A loop tryptophan, just ahead of two closely spaced cysteines, marked the site on the target, phloem sap 13 kDa protein 1 from Mesangiospermae.

Target sequence: MGQLFSSPAADEGNSPVVAIHSENAWNDHWKSHKDSSKLMVIDFSASWCGPCRFIEPAFKAMAAKYTDVVFVKIDVDELSEVAQQWQVQAMPTFVLVKGGSEVGRVVGAKKDELEKKIEQLRA

Starting minibinder, 65 residues: VKINEAGLSKKERRKVWFKRLLKESAPLFEEFIEELKREYGLTEEEAREEIKIYYPLFDEAAAKQ

Predicted structure:
Amino acid sequence: MGQLFSSPAADEGNSPVVAIHSENAWNDHWKSHKDSSKLMVIDFSASWCGPCRFIEPAFKAMAAKYTDVVFVKIDVDELSEVAQQWQVQAMPTFVLVKGGSEVGRVVGAKKDELEKKIEQLRA
Amino acid sequence: VKINEAGLSKKERRKVWFKRLLKESAPLFEEFIEELKREYGLTEEEAREEIKIYYPLFDEAAAKQ
Repeated sequence: MGQLFSSPAADEGNSPVVAIHSENAWNDHWKSHKDSSKLMVIDFSASWCGPCRFIEPAFKAMAAKYTDVVFVKIDVDELSEVAQQWQVQAMPTFVLVKGGSEVGRVVGAKKDELEKKIEQLRA
Repeated sequence: VKINEAGLSKKERRKVWFKRLLKESAPLFEEFIEELKREYGLTEEEAREEIKIYYPLFDEAAAKQ
């Protein structure tokens, strides 16, 4: 086992998507972002959600493409209170935030709609 | 009006929340099934198998919360 990677996405560990696993980490990230003018896209997902898994490669590809946008992943099983705060009612839900305020939302695994909104709102 | 949170333990409230989330997601999963058939040429059976892989695990996890 001397190769750098046998499964490209898993072993590189360099995805620009920020995975948040605790309320403290979420609060720290939120505090940092609300002082920024960058668009932030929050992927509310769960491991039991087939459509969430299906769109995840596209979400990661968008994060690599739109380096001026912050991409965050939150597992609703781990951070159900944060998901409820953002009024997530169905899976997956993508919330788009700028300057500390929600500026858009995509409900469902709609990768083309999500990318279109990112293009519109990142500028 | 849903008020049965009053009198449920914290663990029971999480379980109710998870079941509600799945119930509200189900119409979106049905829409996604149709998209899989259209965009990727999957049969109905193939599209449903992609989604179904996770439902049994969710029910088991929710029951243990």

All structures and binding outcomes here were computer predictions, not measurements.

The starting binder laid its first helix across the site, from Trp17 against target Val76, Ser80, Ala83 and Gln84 to Tyr40 against target Phe54. In between, binder Ser25 hydrogen-bonded to the backbone of target Met91. Both this helix and the second touched the target's loop tryptophan, Trp48. Each candidate was made from the best design so far.

The first candidate changed glutamate 24 to glutamine in the first helix, where the glutamate grazed target Gln89 and Ala90. After this edit, predicted affinity was about the same. Gln24 rested against target Gln89, while binder Phe58 left target Trp48, so the changes may have offset each other. The starting design stayed.

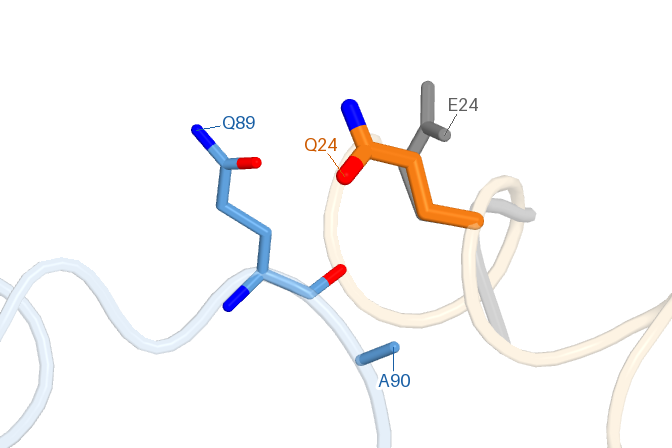
Glutamate 24 to glutamine, with the old side chain gray, the new one orange, and target Gln89 and Ala90 blue. Each close-up shows one of several predicted models, with close polar atoms joined by dashes; the discussion ignores those that don't recur across predictions.

Phenylalanine 29 to isoleucine replaced a first-helix ring lying against target Trp48, Cys49 and Pro51. This yielded a binder predicted to grip the target less firmly, and it was dropped. No reliable pose emerged. A shorter, branched side chain probably could not cover the same surface.

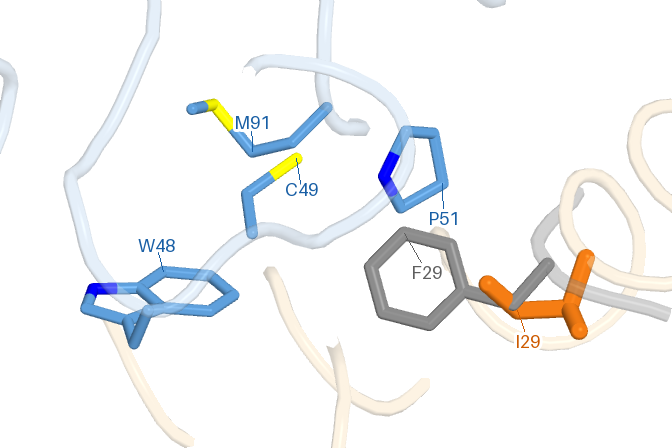
Phenylalanine 29 to isoleucine, with target Trp48, Cys49, Pro51 and Met91.

Proline 56 to alanine altered a second-helix position with no lasting target contact. The prediction was that, with this edit, the starting design would be outperformed, so Ala56 was carried forward. The alanine made no lasting contact either. Elsewhere, binder Glu24 settled on target Ala90 and binder Glu39 formed a salt bridge with target Lys111, while binder Phe18 left target Asp77 and binder Tyr54 lost its hydrogen bond to target Arg53. Proline cannot donate a backbone hydrogen bond, so alanine may have steadied the helix.

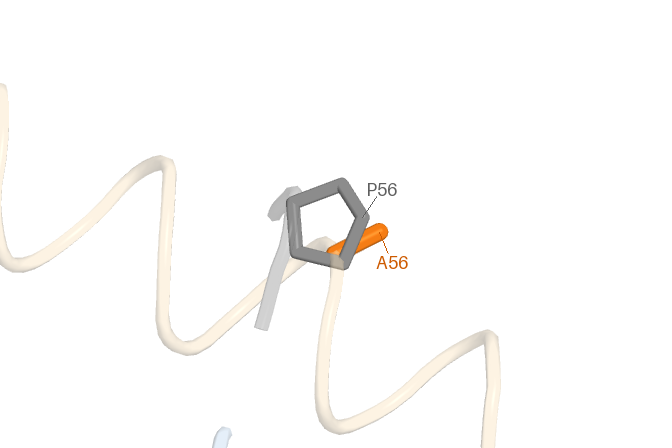
Proline 56 to alanine, with no target residue near enough to draw.

Phenylalanine 58 to glutamine replaced a second-helix ring touching target Trp48. This candidate's predicted affinity appeared lower than that of the best design so far, and it was set aside. Gln58 still reached the tryptophan, and the first helix gained some contacts, but binder Leu57 left target Trp48 and the recently gained contacts of binder Glu24 and Glu39 disappeared. A polar amide was probably a poorer partner for the indole ring.

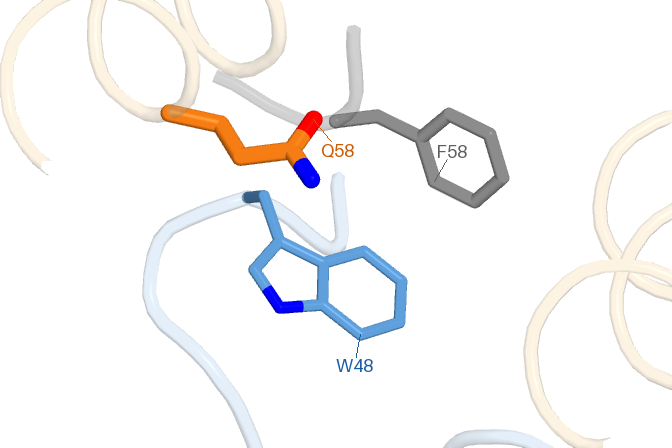
Phenylalanine 58 to glutamine beside target Trp48, with the old binder laid onto the new pose.

Leucine 28 to serine shortened a first-helix residue that brushed target Ala90, Met91, Val107 and Gly108. Introduced into the best design so far, it produced a large loss in predicted binding and was discarded. The binder could not be placed with confidence. Such light contacts hardly explained the loss, though leucine may also have supported the helix or shielded the interface from water.

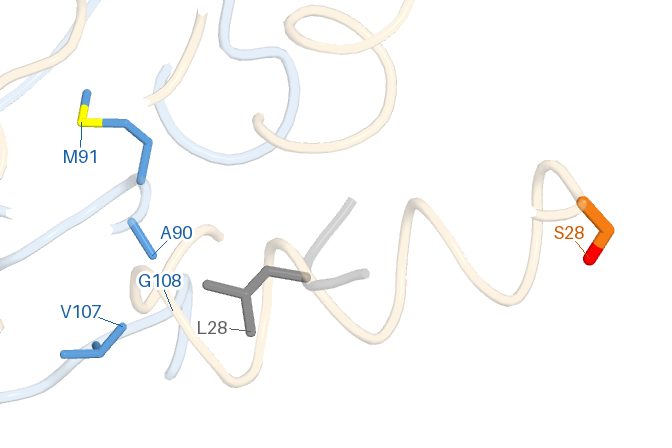
Leucine 28 to serine, laid onto the earlier pose, with target Ala90, Met91, Val107 and Gly108.

One candidate combined phenylalanine 32 to isoleucine, leucine 57 to tyrosine and phenylalanine 58 to leucine. Phe32 had lain against target Pro51, Phe54 and Ala109, and the other two against target Trp48. After these edits, predicted affinity was far lower, and none was kept. There was no dependable pose. Reshaping two nonpolar patches at once likely spoiled the fit, but no single edit could be blamed.

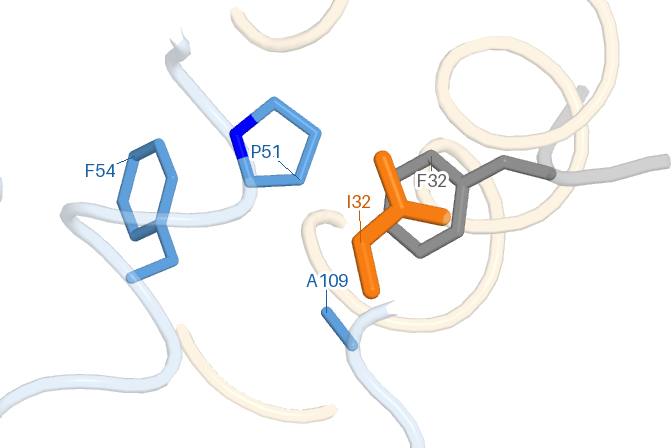
Phenylalanine 32 to isoleucine, with target Pro51, Phe54 and Ala109.

Arginine 14 to leucine, leucine 21 to asparagine and leucine 57 to isoleucine also came together. Arg14 had made a hydrogen bond to target Ser80 and a salt bridge with target Glu81. Leu21 had sat among target Trp48, Val88, Gln89, Ala90 and Met91, and Leu57 against target Trp48. The edits yielded a binder expected to grip far less firmly, and were dropped. Its pose was uncertain. Losing the salt bridge, burying an amide or changing the shape beside the tryptophan could each have contributed.

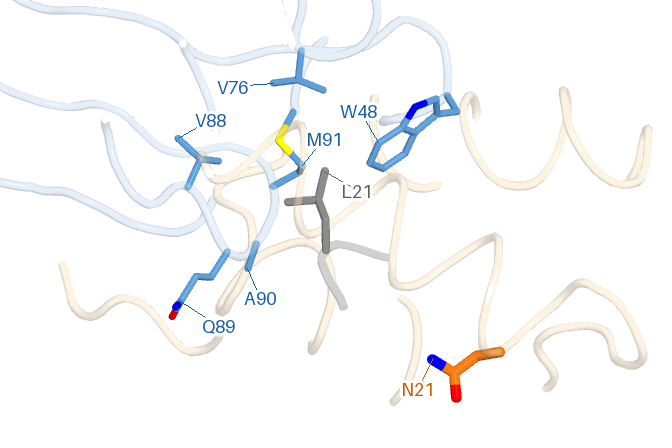
Leucine 21 to asparagine, laid onto the earlier pose, with target Trp48, Val76 and Val88 through Met91.

Glutamate 24 to glutamine was tried again, now alongside Ala56 and with the glutamate resting on target Ala90. If this edit went ahead, the prediction ran, the best design so far would be outperformed by a wide margin. It was adopted. Gln24 lay against target Gln89, binder Leu28 and Phe29 reached target Gly108 and Met91 respectively, and the backbone of binder Glu50 hydrogen-bonded to target Arg53. The salt bridge to target Lys111 was lost, as was the packing of binder Tyr54 against target Gly50 and Arg53. A neutral amide may have been easier to bury than a charge, but since the same edit had earlier made little difference, the benefit seemed to depend on Ala56.

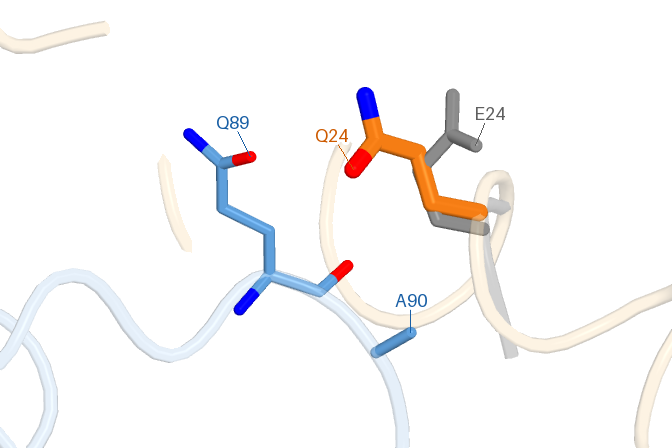
Glutamate 24 to glutamine, with target Gln89 and Ala90.

Valine 16 to isoleucine, isoleucine 51 to lysine and phenylalanine 58 to valine formed the next candidate. Ile51 had skimmed target Gly50 and Pro51, while Val16 and, by then, Phe58 had no consistent target contact. Its computed affinity appeared higher than that of the best design so far, and all three edits were carried forward. Ile16 and Lys51 held no steady contact, but the pose shifted. Binder Val58, Ser25 and Ala61 met target Trp48 as binder Phe18 and Phe29 withdrew from it, and binder Phe32 reached target Ala109. Repacking around the tryptophan may have helped, though no edit could be credited alone.

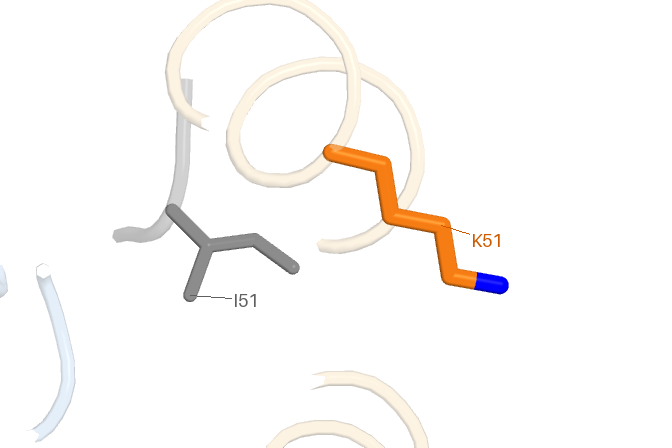
Isoleucine 51 to lysine, with the old binder laid onto the new pose and no target residue near enough to draw.

Leucine 57 to phenylalanine enlarged a second-helix residue touching target Trp48. Introduced into the best design so far, it produced a large loss in modelled binding and was rejected. Phe57 still touched the tryptophan and binder Arg14 gained a hydrogen bond to target Ser80, but binder Val58 lost its hold on target Trp48. The bigger ring probably crowded its neighbor away.

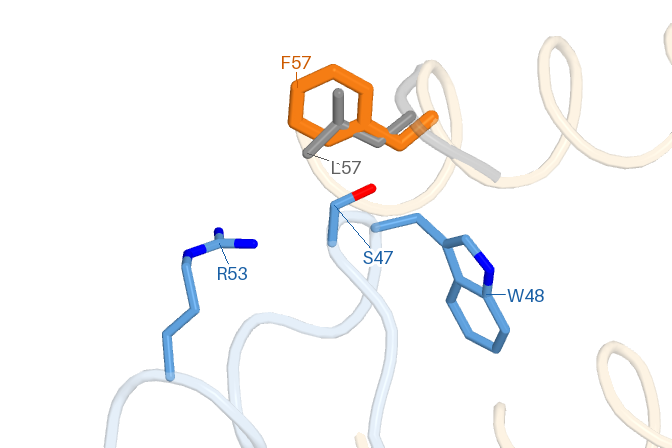
Leucine 57 to phenylalanine, with target Ser47, Trp48 and Arg53.

Leucine 22 to methionine changed a first-helix contact with target Trp48. After the edit, predicted affinity was essentially the same, and leucine stayed. Met22 met the same tryptophan and nothing else changed, suggesting that a flexible nonpolar chain of similar size could do the same job.

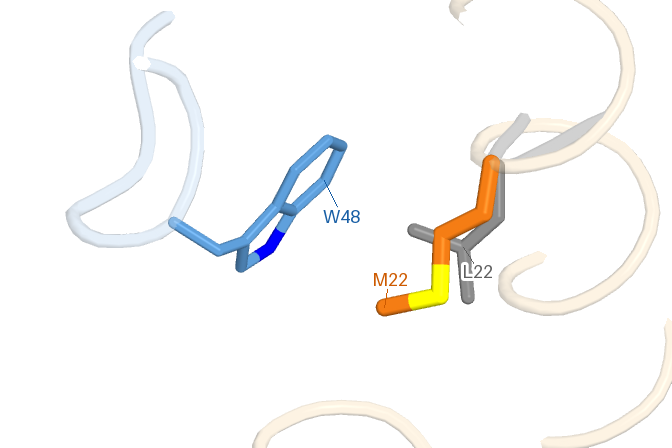
Leucine 22 to methionine, with target Trp48.

Leucine 21 to arginine replaced the residue nestled between target Trp48 and the target loop from Val88 to Met91. It yielded a binder predicted to hold the target far less firmly, and was not kept. Arg21 hydrogen-bonded to the backbone of target Gln89 and touched target Met91, but gave up target Trp48, Val88 and Ala90. Among other shifts, binder Trp17 lost its hydrogen bond to the backbone of target Val88. This largely nonpolar pocket seemed ill suited to a polar side chain, consistent with the earlier candidate containing Asn21.

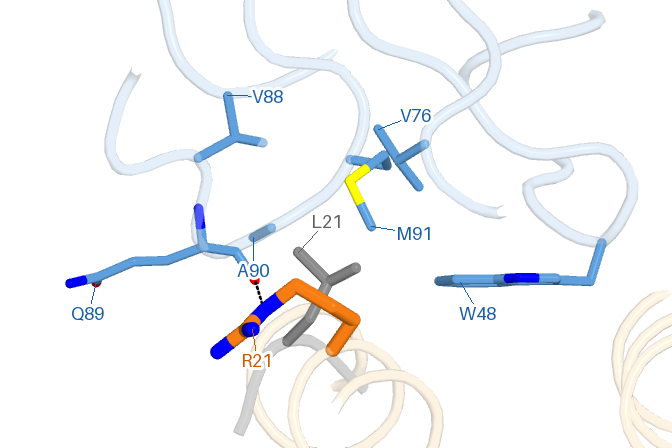
Leucine 21 to arginine, with target Trp48, Val76 and Val88 through Met91.

Valine 58 to glutamine altered another contact with target Trp48. Were this edit made, the best design so far was expected to remain the better binder, so valine stayed. Gln58 touched the tryptophan and binder Phe18 returned to it, but binder Ser25 and Tyr54 came away. As before, a long polar chain here appeared to disturb the surrounding packing.

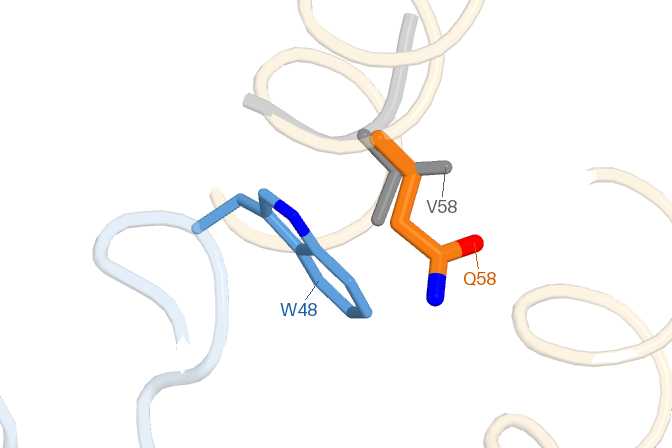
Valine 58 to glutamine, with target Trp48.

Phenylalanine 18 to leucine, serine 25 to glutamate and phenylalanine 32 to aspartate were made together. Phe18 had lightly touched target Trp48 and Asp77. Ser25 had met target Trp48 and hydrogen-bonded to the backbone of target Met91, and Phe32 had covered target Phe5, Pro51, Phe54 and Ala109. The candidate's predicted affinity appeared far lower, and it was discarded. No trustworthy pose was found. Two new negative charges against mostly nonpolar surface were a plausible cause, but the edits' effects were not separated here.

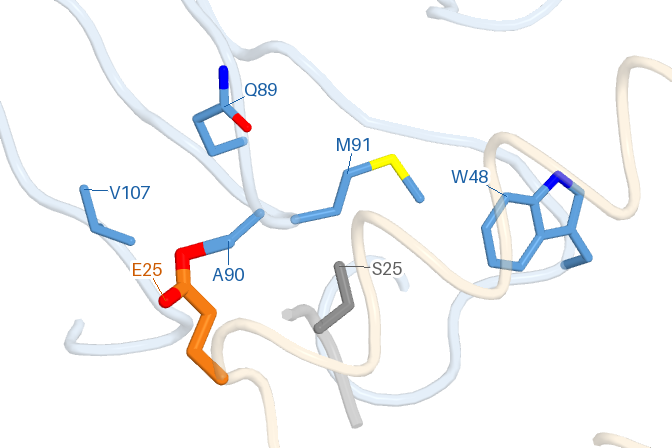
Serine 25 to glutamate, with target Trp48, Gln89, Ala90, Met91 and Val107.

Phenylalanine 18 to leucine was then made alone, removing the ring that grazed target Trp48 and Asp77. Introduced into the best design so far, it produced a large loss in predicted binding and was dropped. Leu18 settled against target Val76 and Asp77, and new hydrogen bonds formed elsewhere. However, binder Leu21 and Ser25 left target Trp48, and binder Trp17 lost its bond to target Val88. The ring may have held its neighbors in position.

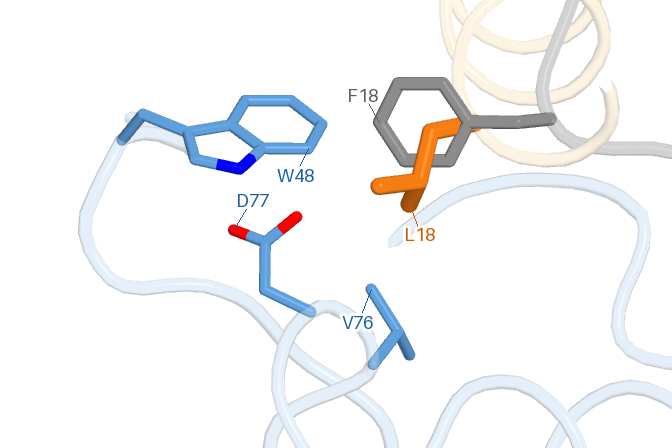
Phenylalanine 18 to leucine, with target Trp48, Val76 and Asp77.

Valine 58 to isoleucine added one carbon to a side chain resting on target Trp48. After the edit, computed affinity was lower, and valine was retained. Ile58 kept the contact, but binder Tyr54 lost its own with the tryptophan, as it had when glutamine replaced the valine. In this pose, even a little extra bulk seemed to interfere.

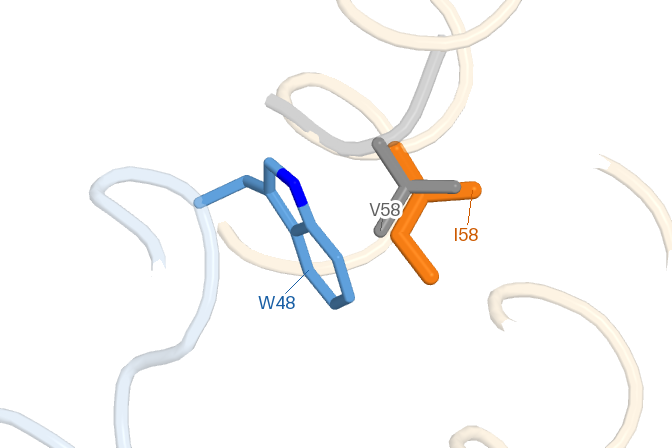
Valine 58 to isoleucine, with target Trp48.

Tyrosine 40 to methionine replaced a first-helix residue that leaned on target Phe54 and hydrogen-bonded to target Lys111. It yielded a binder predicted to grip about as firmly, so tyrosine stayed. Met40 kept the packing without the hydrogen bond, and binder Phe18 regained target Trp48. The nonpolar contact probably mattered more than the bond.

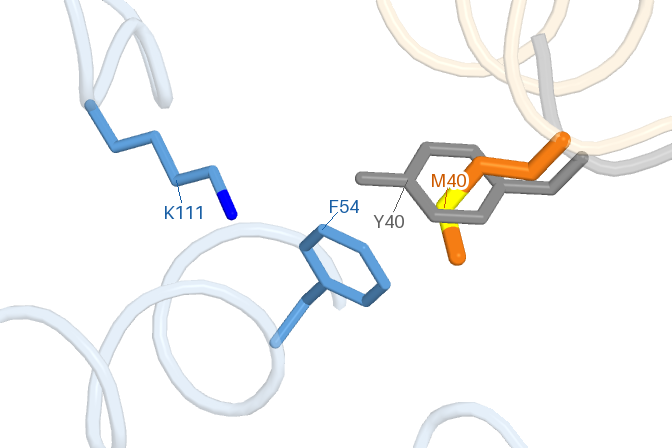
Tyrosine 40 to methionine, with target Phe54 and Lys111.

The best design overall carried valine 16 to isoleucine, glutamate 24 to glutamine, isoleucine 51 to lysine, proline 56 to alanine and phenylalanine 58 to valine. It was predicted to bind far better than the start, with a confidently modelled interface.

Final sequence: VKINEAGLSKKERRKIWFKRLLKQSAPLFEEFIEELKREYGLTEEEAREEKKIYYALVDEAAAKQ

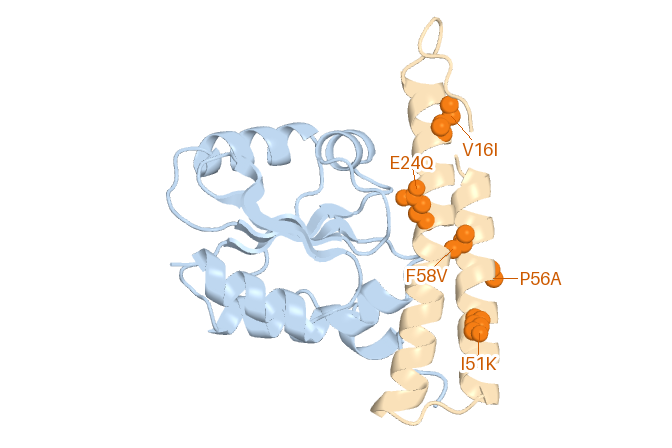
The whole final complex, with the target pale blue, the binder pale orange and the side chains that differ from the start as orange spheres.

The predictions favored a binder that enclosed target Trp48 closely, using Leu21, Leu22 and Ser25 from one helix and Tyr54, Leu57, Val58 and Ala61 from the other. Size mattered there: leucine suited position 57 and valine position 58, while position 22 also accepted methionine. Along the target loop from Val88 to Met91, they favored nonpolar Leu21, neutral Gln24 when Ala56 was present, and hydrogen bonds from binder Trp17 and Ser25 to the target backbone. Target Phe5, Pro51 and Phe54 were covered by the large side chains of binder Phe29, Phe32, Leu36 and Tyr40, with methionine an alternative at 40. The predictions went against arginine at binder position 21, glutamine at 58, added bulk at 57 or 58, and a combination that put acids at 25 and 32. They also disfavored trimming binder Phe29, or even Phe18 and Leu28, whose direct contacts were light.